Engineer: The target is an SprT-like family protein from Carnobacterium: MSYKSRKRKSEYRKKTQLFYNLVRQSREWAISQYGVKIDISIFLNSKKTDSLLKNNQSGYILSSSEDVPKKIVISKEFLEKNKPIDIQAIIQHEFLHYIGWKLDKGFDDGDEWFENQLARNLLYSNYNIFLNYALLS

The starting antibody Fv is: VH: EVQLVQSGAEVKKPGASVKVSCKASGYTPLGTVFHWVRQAPGQGLEWIGGINPANGRTIYRRKFQGRVTMTADTSTSTVYMELSSLRSEDTAVYYCAREELPALDYWGQGTLVTVSS VL: DVQVTQSPSSLSASVGDRVTITCRSSQSLLNSSGDNYFSWYLHKPGKAPQLLIYEASKRASGVPDRFSGSGSGTDFTLTISSLQPEDFATYYCMQLSYFPDTFGQGTKVEIK

Predicted starting complex, target first:
Amino acid sequence: MSYKSRKRKSEYRKKTQLFYNLVRQSREWAISQYGVKIDISIFLNSKKTDSLLKNNQSGYILSSSEDVPKKIVISKEFLEKNKPIDIQAIIQHEFLHYIGWKLDKGFDDGDEWFENQLARNLLYSNYNIFLNYALLS
Amino acid sequence: EVQLVQSGAEVKKPGASVKVSCKASGYTPLGTVFHWVRQAPGQGLEWIGGINPANGRTIYRRKFQGRVTMTADTSTSTVYMELSSLRSEDTAVYYCAREELPALDYWGQGTLVTVSS
Amino acid sequence: DVQVTQSPSSLSASVGDRVTITCRSSQSLLNSSGDNYFSWYLHKPGKAPQLLIYEASKRASGVPDRFSGSGSGTDFTLTISSLQPEDFATYYCMQLSYFPDTFGQGTKVEIK
Repeated sequence: MSYKSRKRKSEYRKKTQLFYNLVRQSREWAISQYGVKIDISIFLNSKKTDSLLKNNQSGYILSSSEDVPKKIVISKEFLEKNKPIDIQAIIQHEFLHYIGWKLDKGFDDGDEWFENQLARNLLYSNYNIFLNYALLS
Repeated sequence: EVQLVQSGAEVKKPGASVKVSCKASGYTPLGTVFHWVRQAPGQGLEWIGGINPANGRTIYRRKFQGRVTMTADTSTSTVYMELSSLRSEDTAVYYCAREELPALDYWGQGTLVTVSS
Repeated sequence: DVQVTQSPSSLSASVGDRVTITCRSSQSLLNSSGDNYFSWYLHKPGKAPQLLIYEASKRASGVPDRFSGSGSGTDFTLTISSLQPEDFATYYCMQLSYFPDTFGQGTKVEIK
């Protein structure tokens, strides 16, 4: 195993530990902010082994046929490659989907409640409904 | 119990800058948004802006855009507001506050900034 | 920007009086999920503001029953059912539905 390969493996382990620490802290945030316990599984999956992870997708929430959330998945490739994107910001984004479902709110991307919570938490939105996100620094 | 403890009073001349700190003690999850609000003498409360310490993102009221900078140091649980190009009308008590379940549930004790020529 | 107009600017009252303070938003704050992100604060000189009411009508932890909030959309009311000596203060409403967050101008409640 080469020096670069050993260095890359060591850096991956550090990022994986960081990821699970941020998940724990984000579960605490969900309880504190919303009174919601995130009691579904959160996985860190590779695009190589998870066919539901599409190109440039940071993660997803998987629901049953009855639209009950079952798990959240975050991309290993996203964790490794995206310097400008805060890992906790993506975790908070996915958690807001679950939180909204739990609270019986509009919890999909573009839904008014969900977009409002993204704005209140200063998180990126795919729809940019409630404020000019270009002014967020 | 959650407490927000701010830095002490400041006296500044017009054109200077001031940096106010706000240290959160007690339980505050990473990703909690913090706000800055001021009250000039004889005036009401005025919202300045907010910051998410987890990602460093900020939003500022337009009248402060270009003069205010909010930052965070998550290792010390501290948020900062720096206001530059001070004018006499910037004399105010500056508060930090924590947002929870869209309200400002915990407030710092306030920091008096006096701008005098 | 959302403007919030608060009235009255001041009032004089006695201990035991019922006090009503109103705020009007320049646009509806009601979302499709029925949320109104509207809050009320108490502020005394030399003290930090204190949250009383959130989401238009929910009392914050530790806030006495004499404080109640009501309203939806554009019109919001804070009621103090029986004013106590510690309630003489300035009261502010705040909307949190749309950045920039905005406060009403304040209502000073003074002893008669």

How does it sit?

Analyst: With each chain numbered sequentially, heavy-chain Y27, P29 and L30 lie along the target helix spanning Q25 to S32, while heavy-chain V33, N52, R57 and I59 surround target L122. Heavy-chain E99 and light-chain D101 form salt bridges with target R120, and the first light-chain loop reaches target K105 and E112. All structures and binding effects here are computed, and none has been tested experimentally.

Engineer: What comes of heavy-chain R to N at position 98 with light-chain D to I at position 101?

Analyst: Predicted affinity falls, so the start remains the running best. Isoleucine cannot keep the salt bridge to target R120, while the replaced arginine only grazes target S32. The binder shifts, and heavy-chain Y27 and P29 leave target E28. Either edit could be responsible.

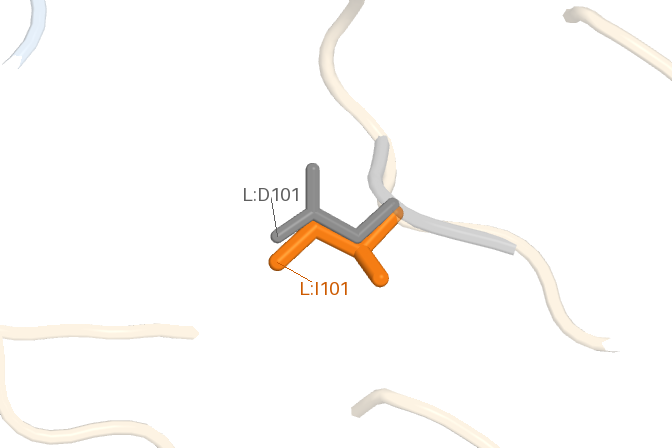
Light-chain D to I at position 101, with the old binder overlaid on the new pose, shows old in gray and new in orange, while target residues, elsewhere blue, are too distant to appear. Throughout, dashed lines are the polar contacts of just the one model drawn; the text counts only contacts that most of the models share.

Engineer: And heavy-chain I to N at position 59 with light-chain D to E at position 101?

Analyst: Predicted binding is far weaker, and both are dropped. No reliable pose emerges. Polar asparagine may fail to replace isoleucine against target L122, or the longer glutamate may misplace the charge facing target R120, but both explanations are inferences.

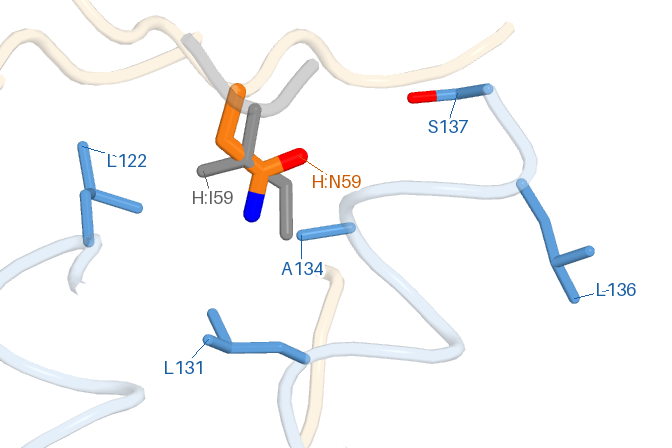
Heavy-chain I to N at position 59 is shown with target L122, L131 and L136.

Engineer: What about heavy-chain A to G at position 54 with light-chain Y to K at position 98?

Analyst: The pair is predicted to be tolerated, but is not kept. Glycine gives up packing against target Q88, and lysine loses the tyrosine's contact with target F130, suggesting that neither starting contact is essential.

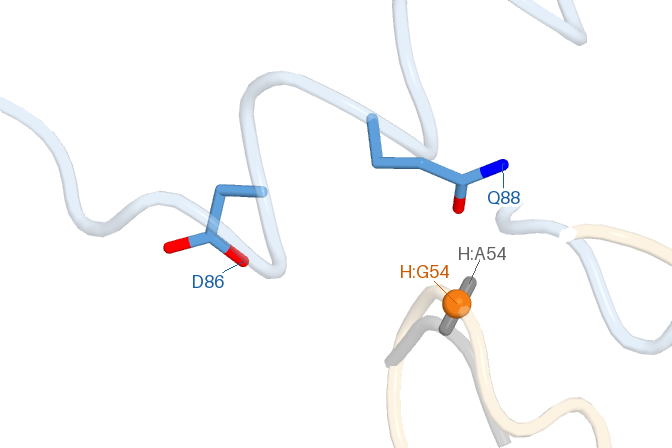
Heavy-chain A to G at position 54 appears beside target D86 and Q88.

Engineer: How does light-chain S to A at position 33 fare alone?

Analyst: Predicted affinity holds level, so serine stays. It brushes target K105, G106 and W113, whereas the nonpolar alanine rests against the W113 ring without evident benefit.

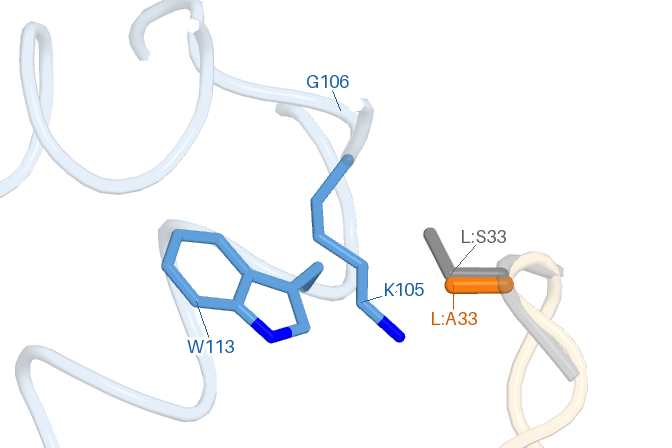
Light-chain S to A at position 33 is drawn with target K105, G106 and W113.

Engineer: This round combines heavy-chain G to N at position 31 with light-chain N to F at position 31, S to Y at position 33 and Y to D at position 37. What happens?

Analyst: Predicted binding is about the same, and none is retained. The asparagine engages target W29. Both new aromatic rings lie against target E112, and the tyrosine also meets target W113 and hydrogen-bonds to N116. However, light-chain position 37 loses its hydrogen bond to target Q117, and heavy-chain contacts with target E28 disappear. Gains and losses may cancel.

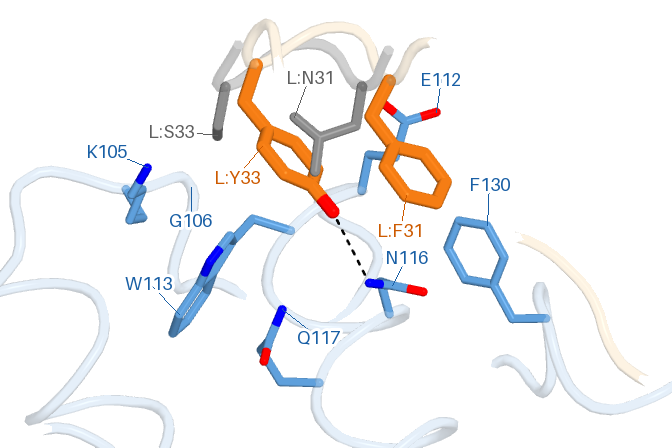
Light-chain S to Y at position 33 and N to F at position 31 appear with target E112, W113 and N116.

Engineer: And heavy-chain E to S at position 100, with light-chain S to K at position 32, S to D at position 33 and Y to N at position 37?

Analyst: Predicted affinity rises, making this the running best. Where serine only brushes the target, light-chain D33 lies against target K105 and hydrogen-bonds to the G106 backbone. An acid plausibly suits that lysine's neighborhood. The other edits surrender side-chain hydrogen bonds to target S32, E112 and Q117, respectively, but the round cannot credit any single edit.

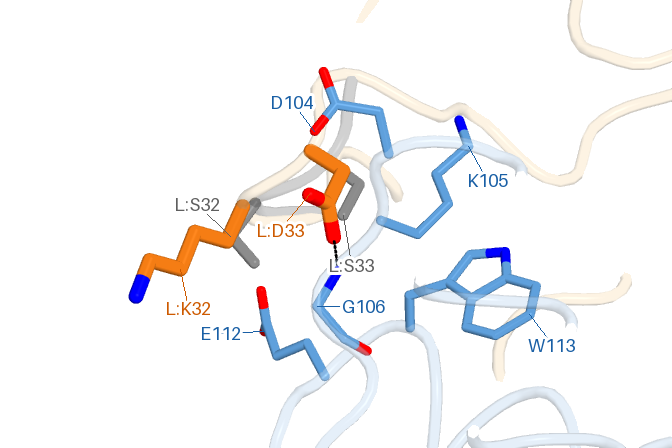
Light-chain S to D at position 33 and S to K at position 32 are shown with target K105, G106 and E112.

Engineer: What of heavy-chain T to V at position 58 and I to L at position 59?

Analyst: Predicted affinity hardly moves, and the running best stands. Valine, like threonine, only skims the target. Leucine sits more loosely against target L122 than isoleucine, and light-chain F99 loses its packing there, apparently at little cost.

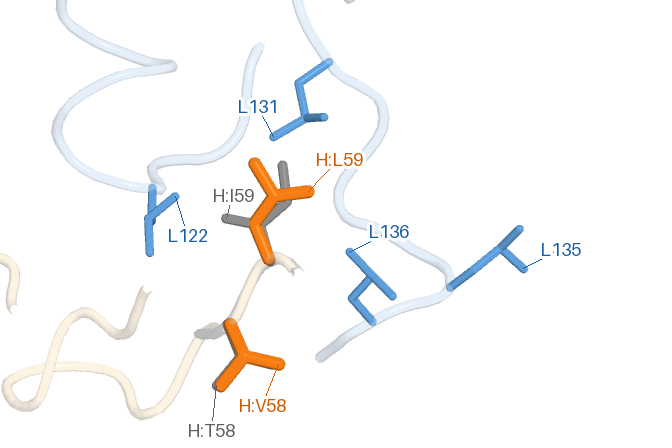
Heavy-chain I to L at position 59 and T to V at position 58 appear with target L122, L131 and L136.

Engineer: Take heavy-chain S to E at position 100 with light-chain D to A at position 33, N to Y at position 37 and D to L at position 101. What follows?

Analyst: That design is predicted to bind much more weakly and is discarded. Its placement is too uncertain to read contacts from. Two edits restore starting residues, while the others remove acids facing target K105 and R120. Losing those charges is a plausible cause.

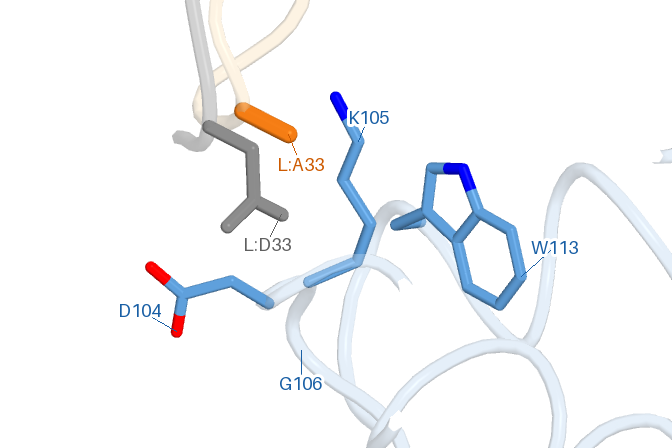
Light-chain D to A at position 33 is drawn with target K105, G106 and W113.

Engineer: And heavy-chain Y to W at position 27 with light-chain L to E at position 96?

Analyst: Predicted binding is essentially unchanged, and neither carries forward. Tryptophan trades a hydrogen bond to the target E28 backbone for broader packing across E28, I31 and S32. Glutamate lacks leucine's packing against target R120 but keeps the backbone hydrogen bond, which needs no particular side chain.

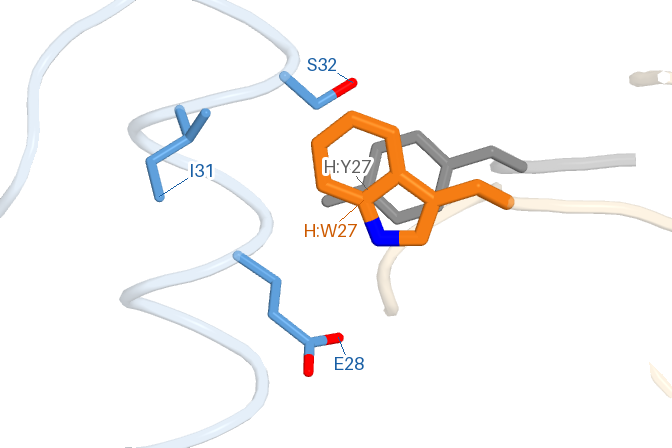
Heavy-chain Y to W at position 27 appears with target E28, I31 and S32.

Engineer: What about heavy-chain P to L at position 102 with light-chain D to Y at position 101?

Analyst: The pair is predicted to be advantageous and joins the running best. Proline merely grazes target Q117, whereas leucine nestles against target Q33, Y34 and R120, its backbone hydrogen-bonding to Q33 and R120. Replacing proline frees a backbone amide, which may help. The tyrosine scarcely reaches target R120, so the light-chain salt bridge is dispensable in this combination, although neither edit is isolated.

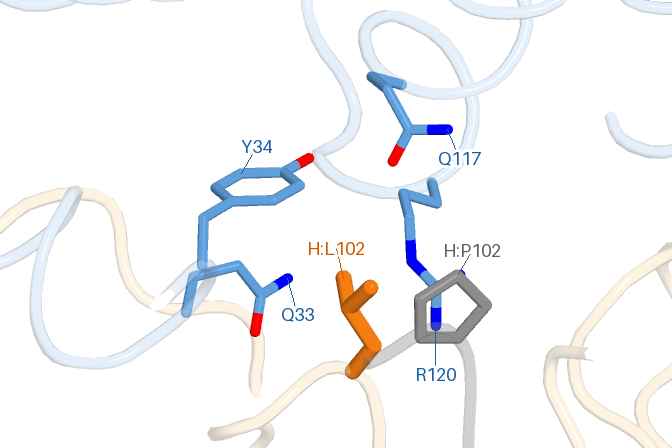
Heavy-chain P to L at position 102 is shown with target Q33, Y34, Q117 and R120.

Engineer: How about heavy-chain A to V at position 54 and T to S at position 58, plus light-chain D to L at position 35 and Y to F at position 98?

Analyst: Predicted affinity falls, and all are dropped. Leucine meets target W113 but forfeits aspartate's hydrogen bond to it and the salt bridge to target K105. Phenylalanine loosens a contact with target Y133. These losses may outweigh gains such as valine's packing against target I85 and Q88. Serine, like threonine, stays peripheral.

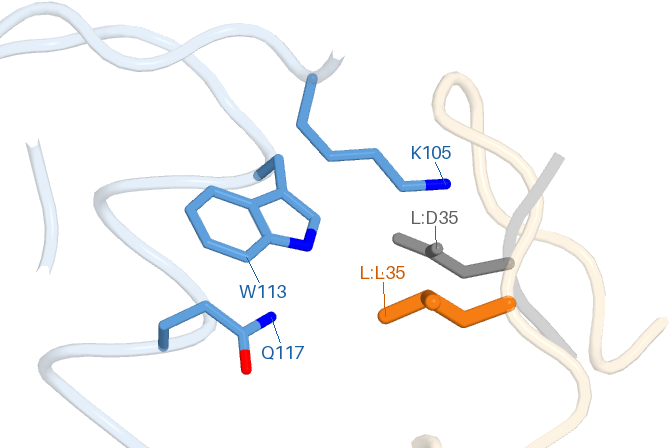
Light-chain D to L at position 35 appears with target K105, W113 and Q117.

Engineer: And heavy-chain I to L at position 59 with light-chain D to E at position 35?

Analyst: Predicted affinity is similar, leaving the running best unchanged. Leucine preserves the packing against target L122. Glutamate loses the salt bridge but still contacts target K105 and hydrogen-bonds to W113, so an acid of either length seems acceptable.

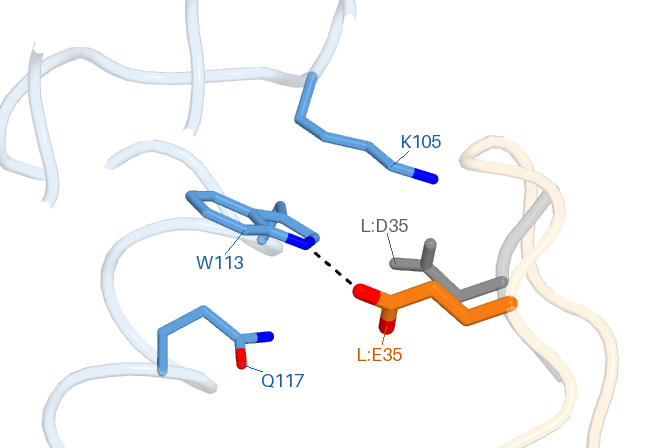
Light-chain D to E at position 35 is drawn with target K105, W113 and Q117.

Engineer: What does heavy-chain A to F at position 54 do alone?

Analyst: The design is predicted to bind more tightly and becomes the running best. Alanine hardly reaches target I85 and Q88, while phenylalanine covers both, plus P84. Heavy-chain L30 loses a backbone hydrogen bond to target Q88, but the added nonpolar contact probably more than compensates.

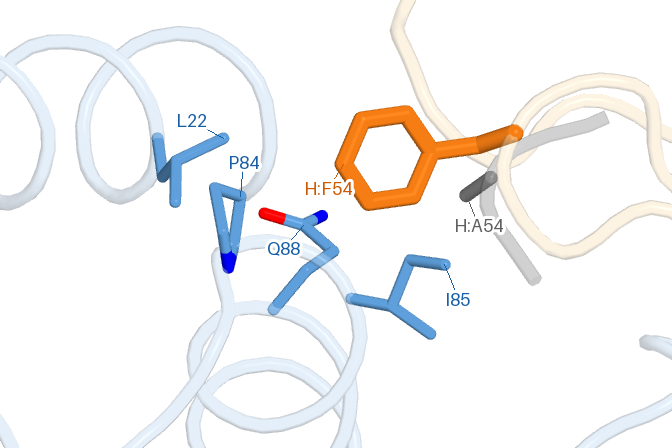
Heavy-chain A to F at position 54 appears with target L22, P84, I85 and Q88.

Engineer: And heavy-chain D to F at position 105 with light-chain N to D at position 31?

Analyst: Predicted binding stays about level, and neither is kept. Heavy-chain position 105 has no consistent target contact either way, and the new aspartate eases away from target E112, perhaps through charge repulsion. Heavy-chain hydrogen bonds gained at target S32 and Q33 may offset light-chain contacts lost at target K105, W113 and R120.

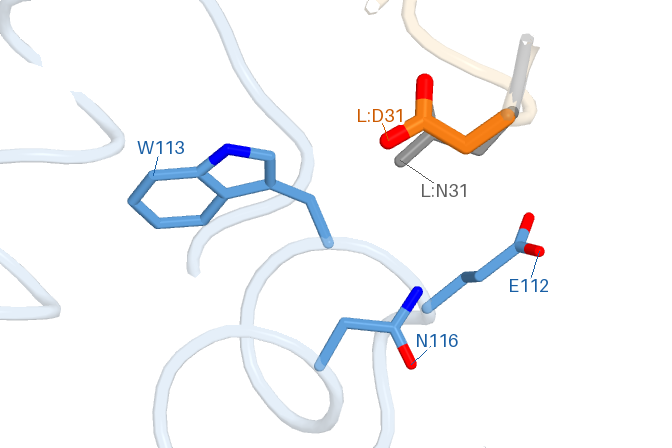
Light-chain N to D at position 31 is shown with target E112, W113 and N116.

Engineer: Which design is best overall?

Analyst: The design from round thirteen: VH: EVQLVQSGAEVKKPGASVKVSCKASGYTPLGTVFHWVRQAPGQGLEWIGGINPFNGRTIYRRKFQGRVTMTADTSTSTVYMELSSLRSEDTAVYYCARESLLALDYWGQGTLVTVSS VL: DVQVTQSPSSLSASVGDRVTITCRSSQSLLNKDGDNNFSWYLHKPGKAPQLLIYEASKRASGVPDRFSGSGSGTDFTLTISSLQPEDFATYYCMQLSYFPYTFGQGTKVEIK

It carries heavy-chain F54, S100 and L102 with light-chain K32, D33, N37 and Y101. Predicted binding is far stronger than at the start, and the interface is modeled with confidence.

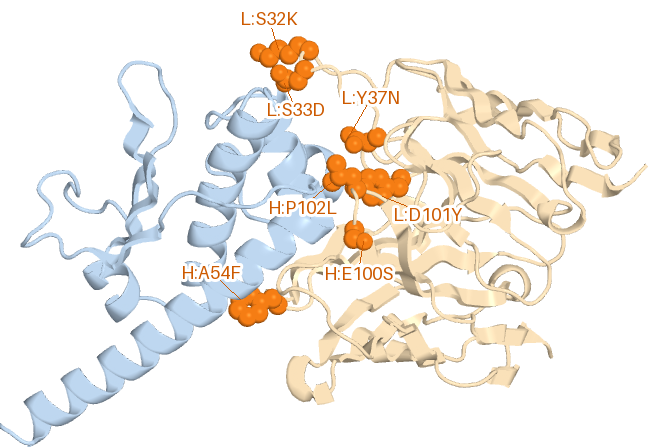
The final complex shows the target in pale blue and the binder in pale orange, with side chains that differ from the start as orange spheres.

Engineer: What does this target want from a binder?

Analyst: The predictions favor an aromatic ring at heavy-chain position 54 against target P84, I85 and Q88, the only gain traced to a single edit. In combinations, they favor leucine at heavy-chain position 102 against target Q33, Y34 and R120, and acids at light-chain positions 33 and 35 near target K105 and W113. The best model also retains heavy-chain Y27, P29 and L30 along the target helix, a branched hydrophobic side chain at heavy-chain position 59 against target L122, and heavy-chain E99 paired with target R120.

More tentatively, since these edits never come alone, the predictions disfavor asparagine at heavy-chain position 59 and leucine at light-chain position 35. Replacing light-chain D101 also calls for caution: predicted affinity falls in every such round except the one pairing tyrosine there with heavy-chain L102.